A lysine at the start of a short helix is the most distinctive residue of this site on the single-stranded DNA-binding protein of Synechococcales. In the starting design, an antibody Fv, acidic side chains from both the heavy and light chains converge on it. All structures and outcomes here are computed rather than measured, each effect being inferred from how a model rates the predicted interface.

Target sequence: MTASITLVGRAATPLAAVFYESGSVRVTFAVTINRRRFGGPSEPFFLELWGKPAQRAHDEVQLGALIGVVGDLRMQDGKPWILVDRLEVLCAPCSDAAEVA

Starting design: VH: EVQLQESGPSLVKPSQTLSLTCSVTGDSVSSGAFSWIRKFPGNKLEYMGYISKKGVTIYHPSLKSRISITRDTSKNQHYLQLSSVTTEDTATYYCANEGDGYWGEGTLVTVSA VL: DIVLTQSPATLSVTPGDSVSLSCRASQSVNDYLHWYQQKSHESPRLLIKYATTLESGIPSRFSGSGSGTDFTLSINSVETEDFGMYFCQQDISNIDTFGGGTKLEIK

The two are predicted to dock like this:
């Protein structure tokens, strides 16, 4: 059983890529969403991408970038994973300290 | 506006190495990801391979032993080498930018004795 | 490899007709299906990306539909500049594949 999910969040870890002899590419990383109204730190979602979309994400997504994600949510080893269908970079990370405030 | 231009020999002999250059020009020069695609007689298209923005290459499995895609970012050029060619490698060769879907004009390469 | 099968191979129409071109994938490509036009002596031109999204600068008479394995490019009221080759491309796997093309020609 899977659930469709759409979320907007920030890349919370560097993107990890594994390149297979078959030519397949798997990319994983975490995204967090801001839950300001609840006052606590965002809980991470773990993202998994395959194929050419994974290669593009590995090229384009920087740590802290704002991204939009559509995919299938599933529990793997007790953690929420999204098998990503589509990912779009909405905003590059804010430049250095100017965005800390 | 970005333009892509393929260049290289139009005639190559069997068993030689085919070498092509893709030059990127225009208002905004991209160091993005690039691919090589060929169109055989009869209009069949084959995606040959890709070089990512970070320099990672991915090749069609049937070509993996004969193909090399490289780049020189200081010259805004990408290169295709295909070794041990046969007449079955006769095709129009295109380079393309992966990010925006722009293709070059293509260059016909004939492999003939 | 993911096989893309386009039909029909040739479509003969009169300007003003509305047409639909089919692309069928051998396995799901989700919405990673793109449509290109190639006129004689020109570079291929991206028309539709991600099955349904019209590329900037492309006339609104072009539209795309479908997901998964069955995709359609529609041209509402064909104009004389629309004649040429149309092909679909998938990029969900590491190695793209292309359809065999549909030639749109004047009747």
């Amino acid at each position: 059983m899977t659930a469709s999910i759409t979320l907007v969040g920030r890349a919370a870890t560097p993107l990890a890529a594994v390149f297979y002899e078959s030519g397949s590419v798997r990319v994983t990383f975490a995204v967090t969403i801001n839950r300001r109204r609840f006052g606590g730190p965002s809980e991470p979602f773990f993202l998994e991408l395959w194929g050419k979309p994974a290669q593009r994400a590995h090229d384009e997504v920087q740590l802290g970038a704002l991204i939009g994600v559509v995919g299938d949510l599933r529990m793997q080893d007790g953690k929420p994973w999204i098998l990503v269908d589509r990912l779009e970079v909405l905003c590059a990370p804010c430049s250095d300290a100017a965005e800390v405030a | 506006e970005v333009q892509l231009q393929e260049s290289g020999p139009s005639l190559v002999k069997p068993s030689q190495t085919l070498s092509l250059t893709c030059s990127v020009t225009g208002d905004s020069v991209s160091s993005g990801a690039f691919s090589w695609i060929r169109k055989f007689p009869g209009n069949k298209l084959e995606y040959m391979g890709y070089i990512s923005k970070k320099g990672v290459t991915i090749y069609h499995p049937s070509l993996k032993s004969r193909i090399s895609i490289t780049r020189d970012t200081s010259k805004n050029q990408h290169y295709l080498q295909l070794s041990s060619v046969t007449t079955e490698d006769t095709a129009t060769y295109y380079c393309a930018n992966e990010g925006d879907g722009y293709w070059g004009e293509g260059t016909l390469v004939t492999v003939s004795a | 490899d993911i096989v893309l099968t386009q039909s029909p191979a040739t479509l003969s129409v009169t300007p003003g007709d509305s047409v639909s071109l089919s692309c069928r994938a051998s396995q799901s490509v989700n919405d990673y299906l793109h449509w290109y036009q190639q006129k004689s002596h020109e570079s291929p031109r991206l028309l539709i990306k991600y099955a349904t999204t019209l590329e900037s600068g492309i006339p609104s008479r072009f539209s795309g539909s479908g997901s998964g394995t069955d995709f359609t490019l529609s041209i509402n009221s064909v104009e004389t500049e629309d004649f040429g080759m149309y092909f679909c491309q998938q990029d969900i796997s590491n190695i793209d594949t292309f359809g065999g093309g549909t030639k749109l020609e004047i009747k």

Binder residues carry the prefix H: (heavy) or L: (light), target residues carry none, and numbering is sequential along each chain. At the outset, the CDR3 loops engage Lys52 and Arg56, CDR-H2 lies against Phe19, Gln55 and Asp59, and CDR-L1 reaches Asp85 and Arg86. This design is the first running best.

## Design 1: H:Ser52, H:Val56 and L:Tyr32

This design has asparagine in place of H:Ser52, isoleucine in place of H:Val56 and serine in place of L:Tyr32. The original serine rests against Gln55 and the valine against Phe19, while the tyrosine covers Pro53 and Asp85 and hydrogen-bonds to the latter's backbone. It ranks far worse than the start, and no reliable pose emerges. Losing the aromatic ring may contribute, though the replacements cannot be separated.

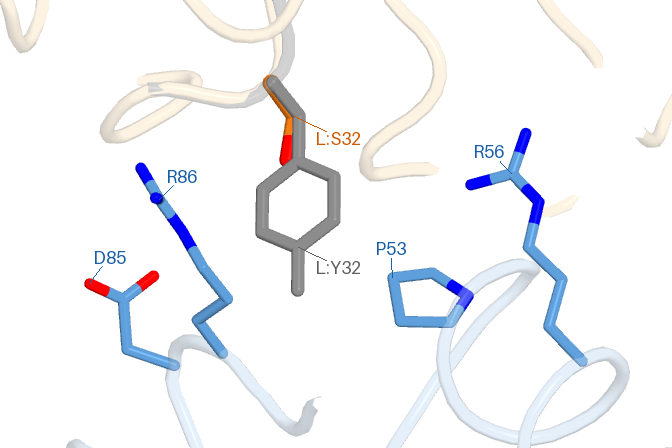
Serine (orange) in place of L:Tyr32 (gray), overlaid on the earlier pose, with target residues Pro53, Arg56, Asp85 and Arg86 in blue. Here and below, any dashes link polar atoms that lie close in one sampled model; the text counts only contacts that most of the models share.

## Design 2: H:Glu98, L:Tyr50 and L:Ser93

Tryptophan stands in place of H:Glu98, which forms salt bridges with Lys52 and Arg56. With it come glutamate in place of L:Tyr50, which lies against Arg86, and glutamine in place of L:Ser93, which grazes Gly51 and Lys52. The combination is predicted to impair binding severely. The Fv cannot be placed with confidence, plausibly in part because a bulky neutral ring cannot balance the basic pair.

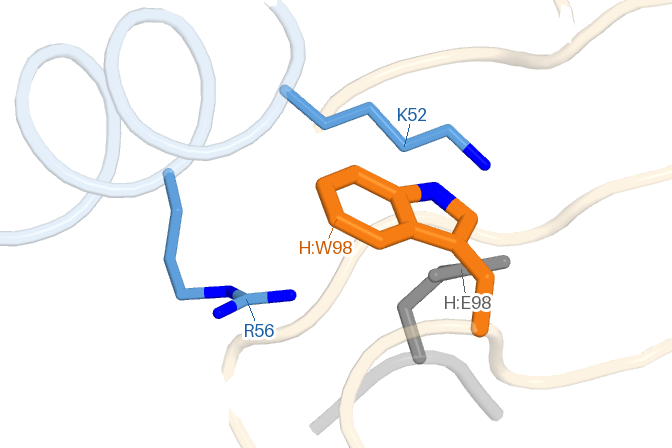
Tryptophan in place of H:Glu98, with Lys52 and Arg56.

## Design 3: L:Ile92

The sole replacement is methionine in place of L:Ile92, which only brushes the stretch from Trp50 to Pro53. The design ranks worse. Its pose is uncertain, and the isoleucine's faint contacts do not explain the loss.

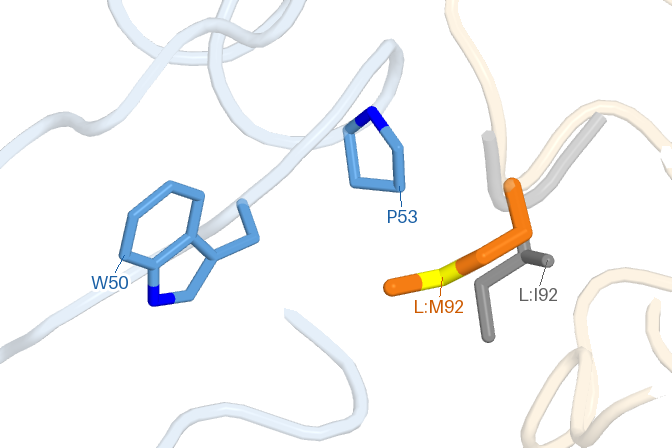
Methionine in place of L:Ile92, with Trp50 and Pro53.

## Design 4: H:Glu98 and L:Asp91

Lysine in place of H:Glu98 accompanies glycine in place of L:Asp91. Both acids pair with Arg56, and the glutamate also with Lys52. This design ranks worse than the running best. The Fv adopts a different pose, with H:Lys98 against Gly39 and Ser42 and the new glycine making no consistent contact. Removing acids and adding a positive charge probably makes the basic patch an unfavorable partner.

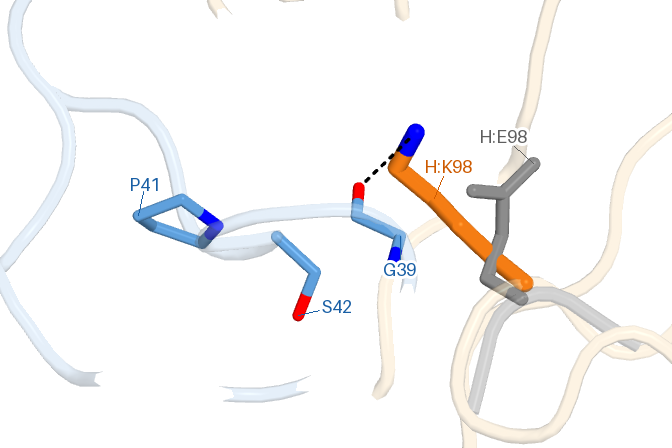
Lysine in place of H:Glu98, with the old binder overlaid on the new pose near Gly39, Pro41 and Ser42.

## Design 5: H:Tyr50 and H:Glu98

Here leucine is in place of H:Tyr50, which presses against Lys52 and Gln55, and aspartate is in place of H:Glu98, the partner of Lys52 and Arg56. The design ranks far better and becomes the running best, carrying both replacements forward.

The aspartate keeps the salt bridges and also nestles against Lys52, while the leucine just reaches Gln55. Elsewhere, H:Lys53 gains a salt bridge with Glu60, L:Ile92 a backbone hydrogen bond with Lys52, and L:Asn94 a hydrogen bond to the Val25 backbone. The smaller side chains may let the Fv settle closer, but neither can be credited alone.

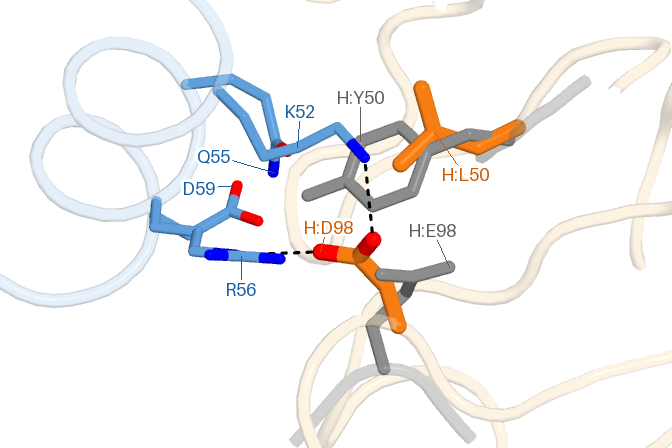
Aspartate in place of H:Glu98 and leucine in place of H:Tyr50, with Lys52, Gln55, Arg56 and Asp59.

## Design 6: H:Ser52 and L:Asp96

Arginine in place of H:Ser52 is combined with valine in place of L:Asp96. In the running best, the serine touches Gln55 and hydrogen-bonds to Asp59, and the aspartate pairs with Lys52. Predicted binding is greatly impaired, and no dependable pose is found. Valine cannot keep the salt bridge, and arginine may crowd the helix.

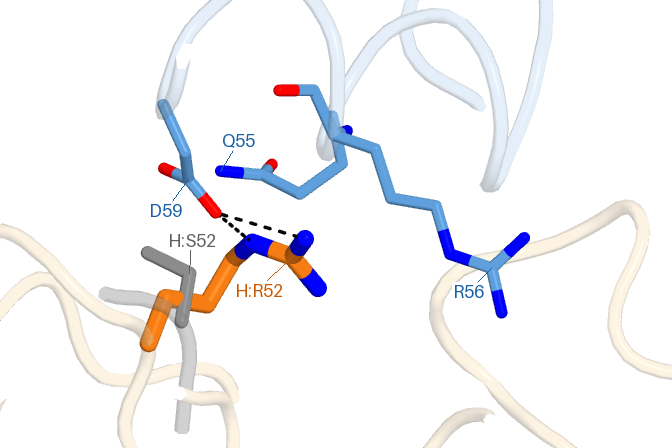
Arginine in place of H:Ser52, with Gln55, Arg56 and Asp59.

## Design 7: H:Ser52 and L:Asp31

This design puts aspartate in place of H:Ser52, the hydrogen-bond partner of Asp59, and glutamate in place of L:Asp31, which pairs with Arg86 close to Asp85. It ranks far worse. With the pose unresolved, one possible cause is repulsion between the new aspartate and Asp59.

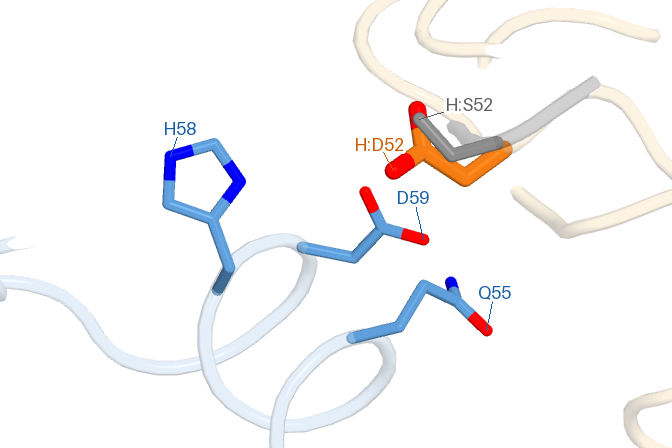
Aspartate in place of H:Ser52, overlaid on the earlier pose, with Gln55, His58 and Asp59.

## Design 8: H:Ile58, L:Asn30 and L:Asn94

The replacements are aspartate in place of both H:Ile58 and L:Asn30, and arginine in place of L:Asn94. The isoleucine contacts Gly23 and Gln55, L:Asn30 hydrogen-bonds to Asp85, and L:Asn94 fits against Gly23, Ser24, Val25 and Gly51. Together they are predicted to impair binding sharply. No trustworthy contacts can be read, but an acid beside Asp85 and a long arginine against the target's backbone are both plausible liabilities.

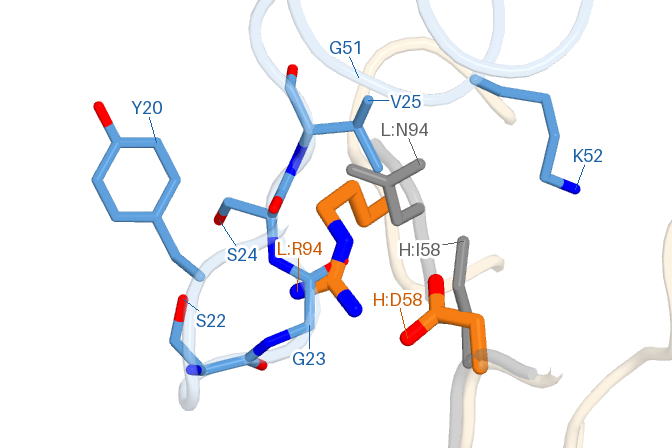
Arginine in place of L:Asn94 and aspartate in place of H:Ile58, overlaid on the earlier pose, with Gly23, Ser24, Val25 and Gly51.

## Design 9: L:Asp91, L:Ile92 and L:Asp96

CDR-L3 receives glycine in place of L:Asp91 and phenylalanine in place of both L:Ile92 and L:Asp96. The acids pair with Arg56 and Lys52 respectively, and the isoleucine shares a backbone hydrogen bond with Lys52. The result ranks far worse and lacks a settled pose, perhaps because both basic residues lose their light-chain countercharges.

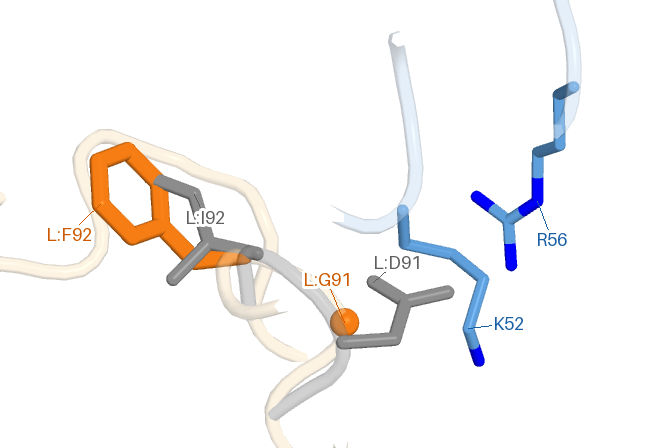
Phenylalanine in place of L:Ile92 and glycine in place of L:Asp91, overlaid on the earlier pose, with Lys52 and Arg56.

## Design 10: H:Ser52, H:Lys54 and L:Tyr32

Methionine in place of H:Ser52 joins arginine in place of H:Lys54 and tryptophan in place of L:Tyr32. The serine meets Gln55 and Asp59, the lysine His58 and Asp59, and the tyrosine Pro53 and Asp85. A large loss of binding is predicted, and the placement is unreliable. Every replacement adds bulk, so crowding is a reasonable guess.

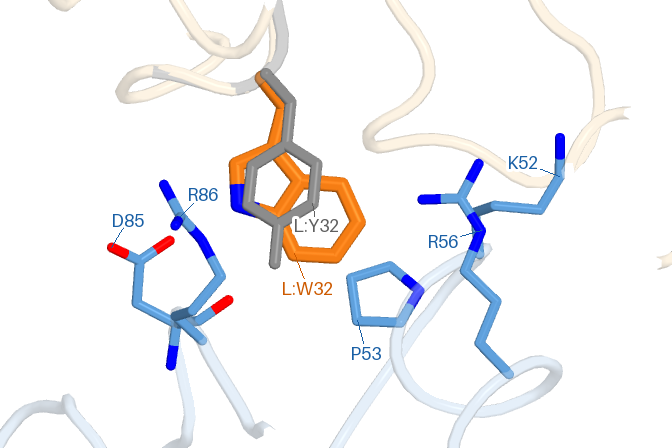
Tryptophan in place of L:Tyr32, overlaid on the earlier pose, with Lys52, Pro53, Arg56, Asp85 and Arg86.

## Design 11: H:Lys54 and H:Asp98

Glycine is in place of H:Lys54, which hydrogen-bonds with His58 and Asp59, and serine is in place of H:Asp98, which bridges Lys52 and Arg56. The design ranks far worse. It yields no convincing pose; the missing carboxylate is a likely cause, although glycine may also loosen CDR-H2.

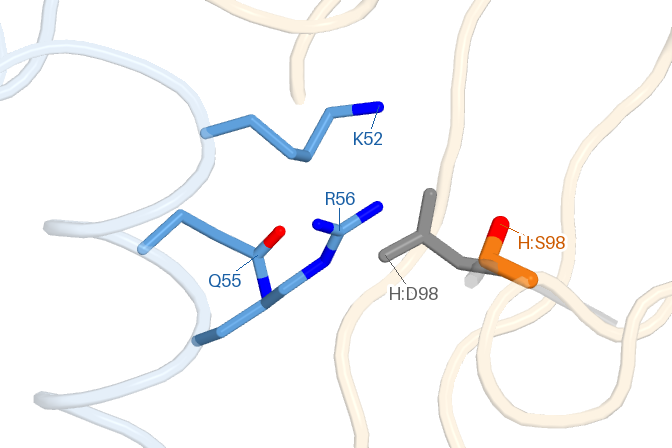
Serine in place of H:Asp98, overlaid on the earlier pose, with Lys52, Gln55 and Arg56.

## Design 12: H:Leu50, H:Ser52 and L:Tyr32

This design has aspartate in place of H:Leu50, leucine in place of H:Ser52 and phenylalanine in place of L:Tyr32. The old residues, in that order, skim Gln55, hydrogen-bond to Asp59 and hydrogen-bond to the Asp85 backbone. The set is predicted to impair binding strongly, and the pose is left in doubt. The serine and tyrosine hydroxyls are both gone, which may account for part of the loss.

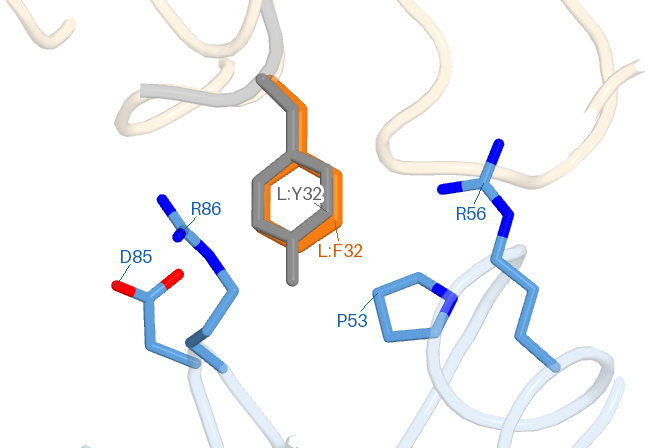
Phenylalanine in place of L:Tyr32, overlaid on the earlier pose, with Pro53, Arg56, Asp85 and Arg86.

## Design 13: L:Asn94

The only replacement is threonine in place of L:Asn94, which lies along Gly23 to Val25 and hydrogen-bonds to the backbones of Val25 and Gly51. It is predicted to improve binding and is kept in the new running best.

The threonine hydrogen-bonds to the Gly23 backbone and sits against Val25 and Gly51. H:Ile58 gains contact with Phe19, while H:Asp98 retains its salt bridge to Lys52 but loses the close packing. A compact side chain offering both a hydroxyl and a methyl group seems to suit this mix of exposed backbone and nonpolar surface.

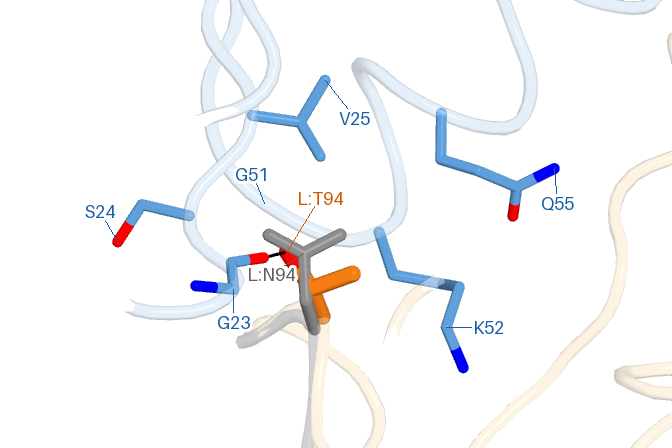
Threonine in place of L:Asn94, with Gly23, Ser24, Val25 and Gly51.

## Design 14: H:Gly99, H:Asp100 and L:Ile92

Aspartate in place of H:Gly99 comes with asparagine in place of H:Asp100 and lysine in place of L:Ile92. The glycine scarcely reaches Arg56, H:Asp100 has no persistent target contact, and the isoleucine bonds to Lys52 through its backbone. The design ranks better, and all three replacements pass into the running best.

H:Asp99 forms a salt bridge with Arg56, despite lying near Glu60. L:Lys92 keeps the backbone bond, and H:Asn100 remains uninvolved. New backbone hydrogen bonds link H:Asp98 to Arg56 and L:Thr94 to Lys52. The added salt bridge is the most direct explanation, though it is not tested alone.

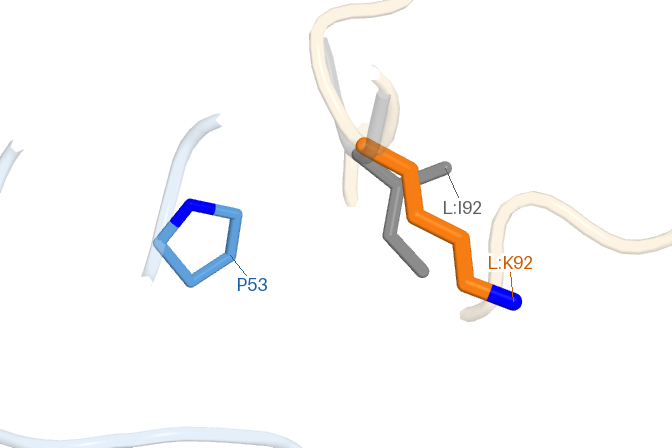
Lysine in place of L:Ile92, with Pro53.

## Design 15: H:Asp99, L:Lys92 and L:Asp96

Here tyrosine is in place of H:Asp99, glutamine in place of L:Lys92 and glutamate in place of L:Asp96. The old aspartates pair with Arg56 and Lys52 respectively, and L:Lys92 bonds to the Lys52 backbone. Against the running best, it ranks worse.

The tyrosine hydrogen-bonds to Gln55 and Asp59 and lies across Arg56, Asp59 and Glu60, and both light-chain positions keep their bonds to Lys52. However, position 99 loses its salt bridge, H:Lys53 no longer pairs with Glu60, and CDR-H2 loses packing against Asp59 and Gly23. These losses appear to outweigh the ring's new contacts.

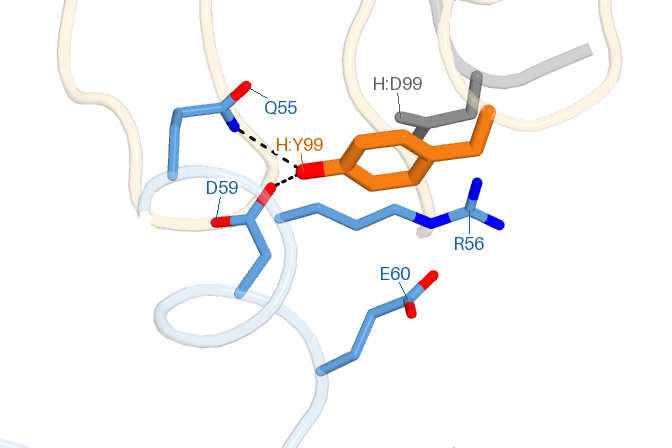
Tyrosine in place of H:Asp99, with Gln55, Arg56, Asp59 and Glu60.

## Design 16: H:Ser52

This design has only tryptophan in place of H:Ser52, which hydrogen-bonds to Asp59. The replacement is predicted to impair binding. The indole spreads over Lys52, Gln55, Arg56 and Asp59, and the residue hydrogen-bonds to Gln55, but the bond to Asp59 is gone. So are the salt bridge from H:Lys53 to Glu60 and the packing of H:Leu50 against Gln55 and H:Lys54 against His58. The large ring probably displaces its neighbors from the helix.

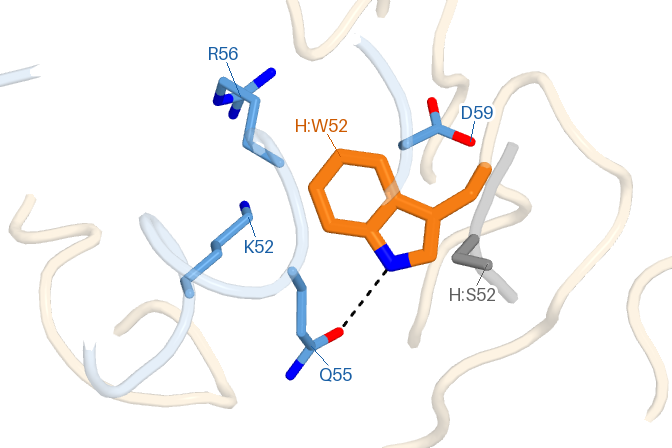
Tryptophan in place of H:Ser52, with Lys52, Gln55, Arg56 and Asp59.

## The resulting interface

Design 14 is the best overall and ranks far better than the start, from which it differs by H:Leu50, H:Asp98, H:Asp99, H:Asn100, L:Lys92 and L:Thr94.

Final design: VH: EVQLQESGPSLVKPSQTLSLTCSVTGDSVSSGAFSWIRKFPGNKLEYMGLISKKGVTIYHPSLKSRISITRDTSKNQHYLQLSSVTTEDTATYYCANDDNGYWGEGTLVTVSA VL: DIVLTQSPATLSVTPGDSVSLSCRASQSVNDYLHWYQQKSHESPRLLIKYATTLESGIPSRFSGSGSGTDFTLSINSVETEDFGMYFCQQDKSTIDTFGGGTKLEIK

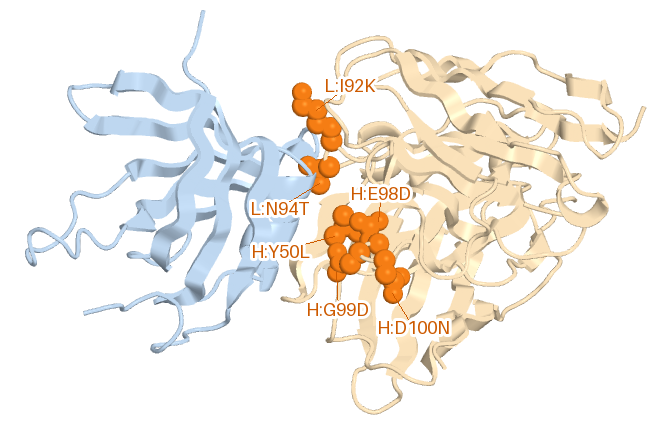
The whole final complex, with the target pale blue, the binder pale orange and side chains that differ from the start as orange spheres.

The predictions favor a binder that surrounds Lys52 and Arg56 with short acidic side chains, here H:Asp98, H:Asp99, L:Asp91 and L:Asp96. Every design that gives up one of these charges ranks worse, although always alongside other replacements. Around this core they favor compact residues: L:Thr94 against Gly23 and Val25 and H:Ser52 beside Asp59, each supported by a single replacement, and H:Leu50 against Gln55, whose gain is shared with H:Asp98.

At the edges, the favored design keeps H:Lys53 and H:Lys54 by the acidic end of the helix, nonpolar H:Val56 and H:Ile58 on Phe19, L:Tyr32 on Pro53 and the Asp85 backbone, and L:Asp31 opposite Arg86. The predictions argue against neutralizing or reversing the acidic cluster, adding bulk along the helix at the expense of neighboring contacts and, more tentatively, placing acids at H:52 or L:30, which face Asp59 and Asp85.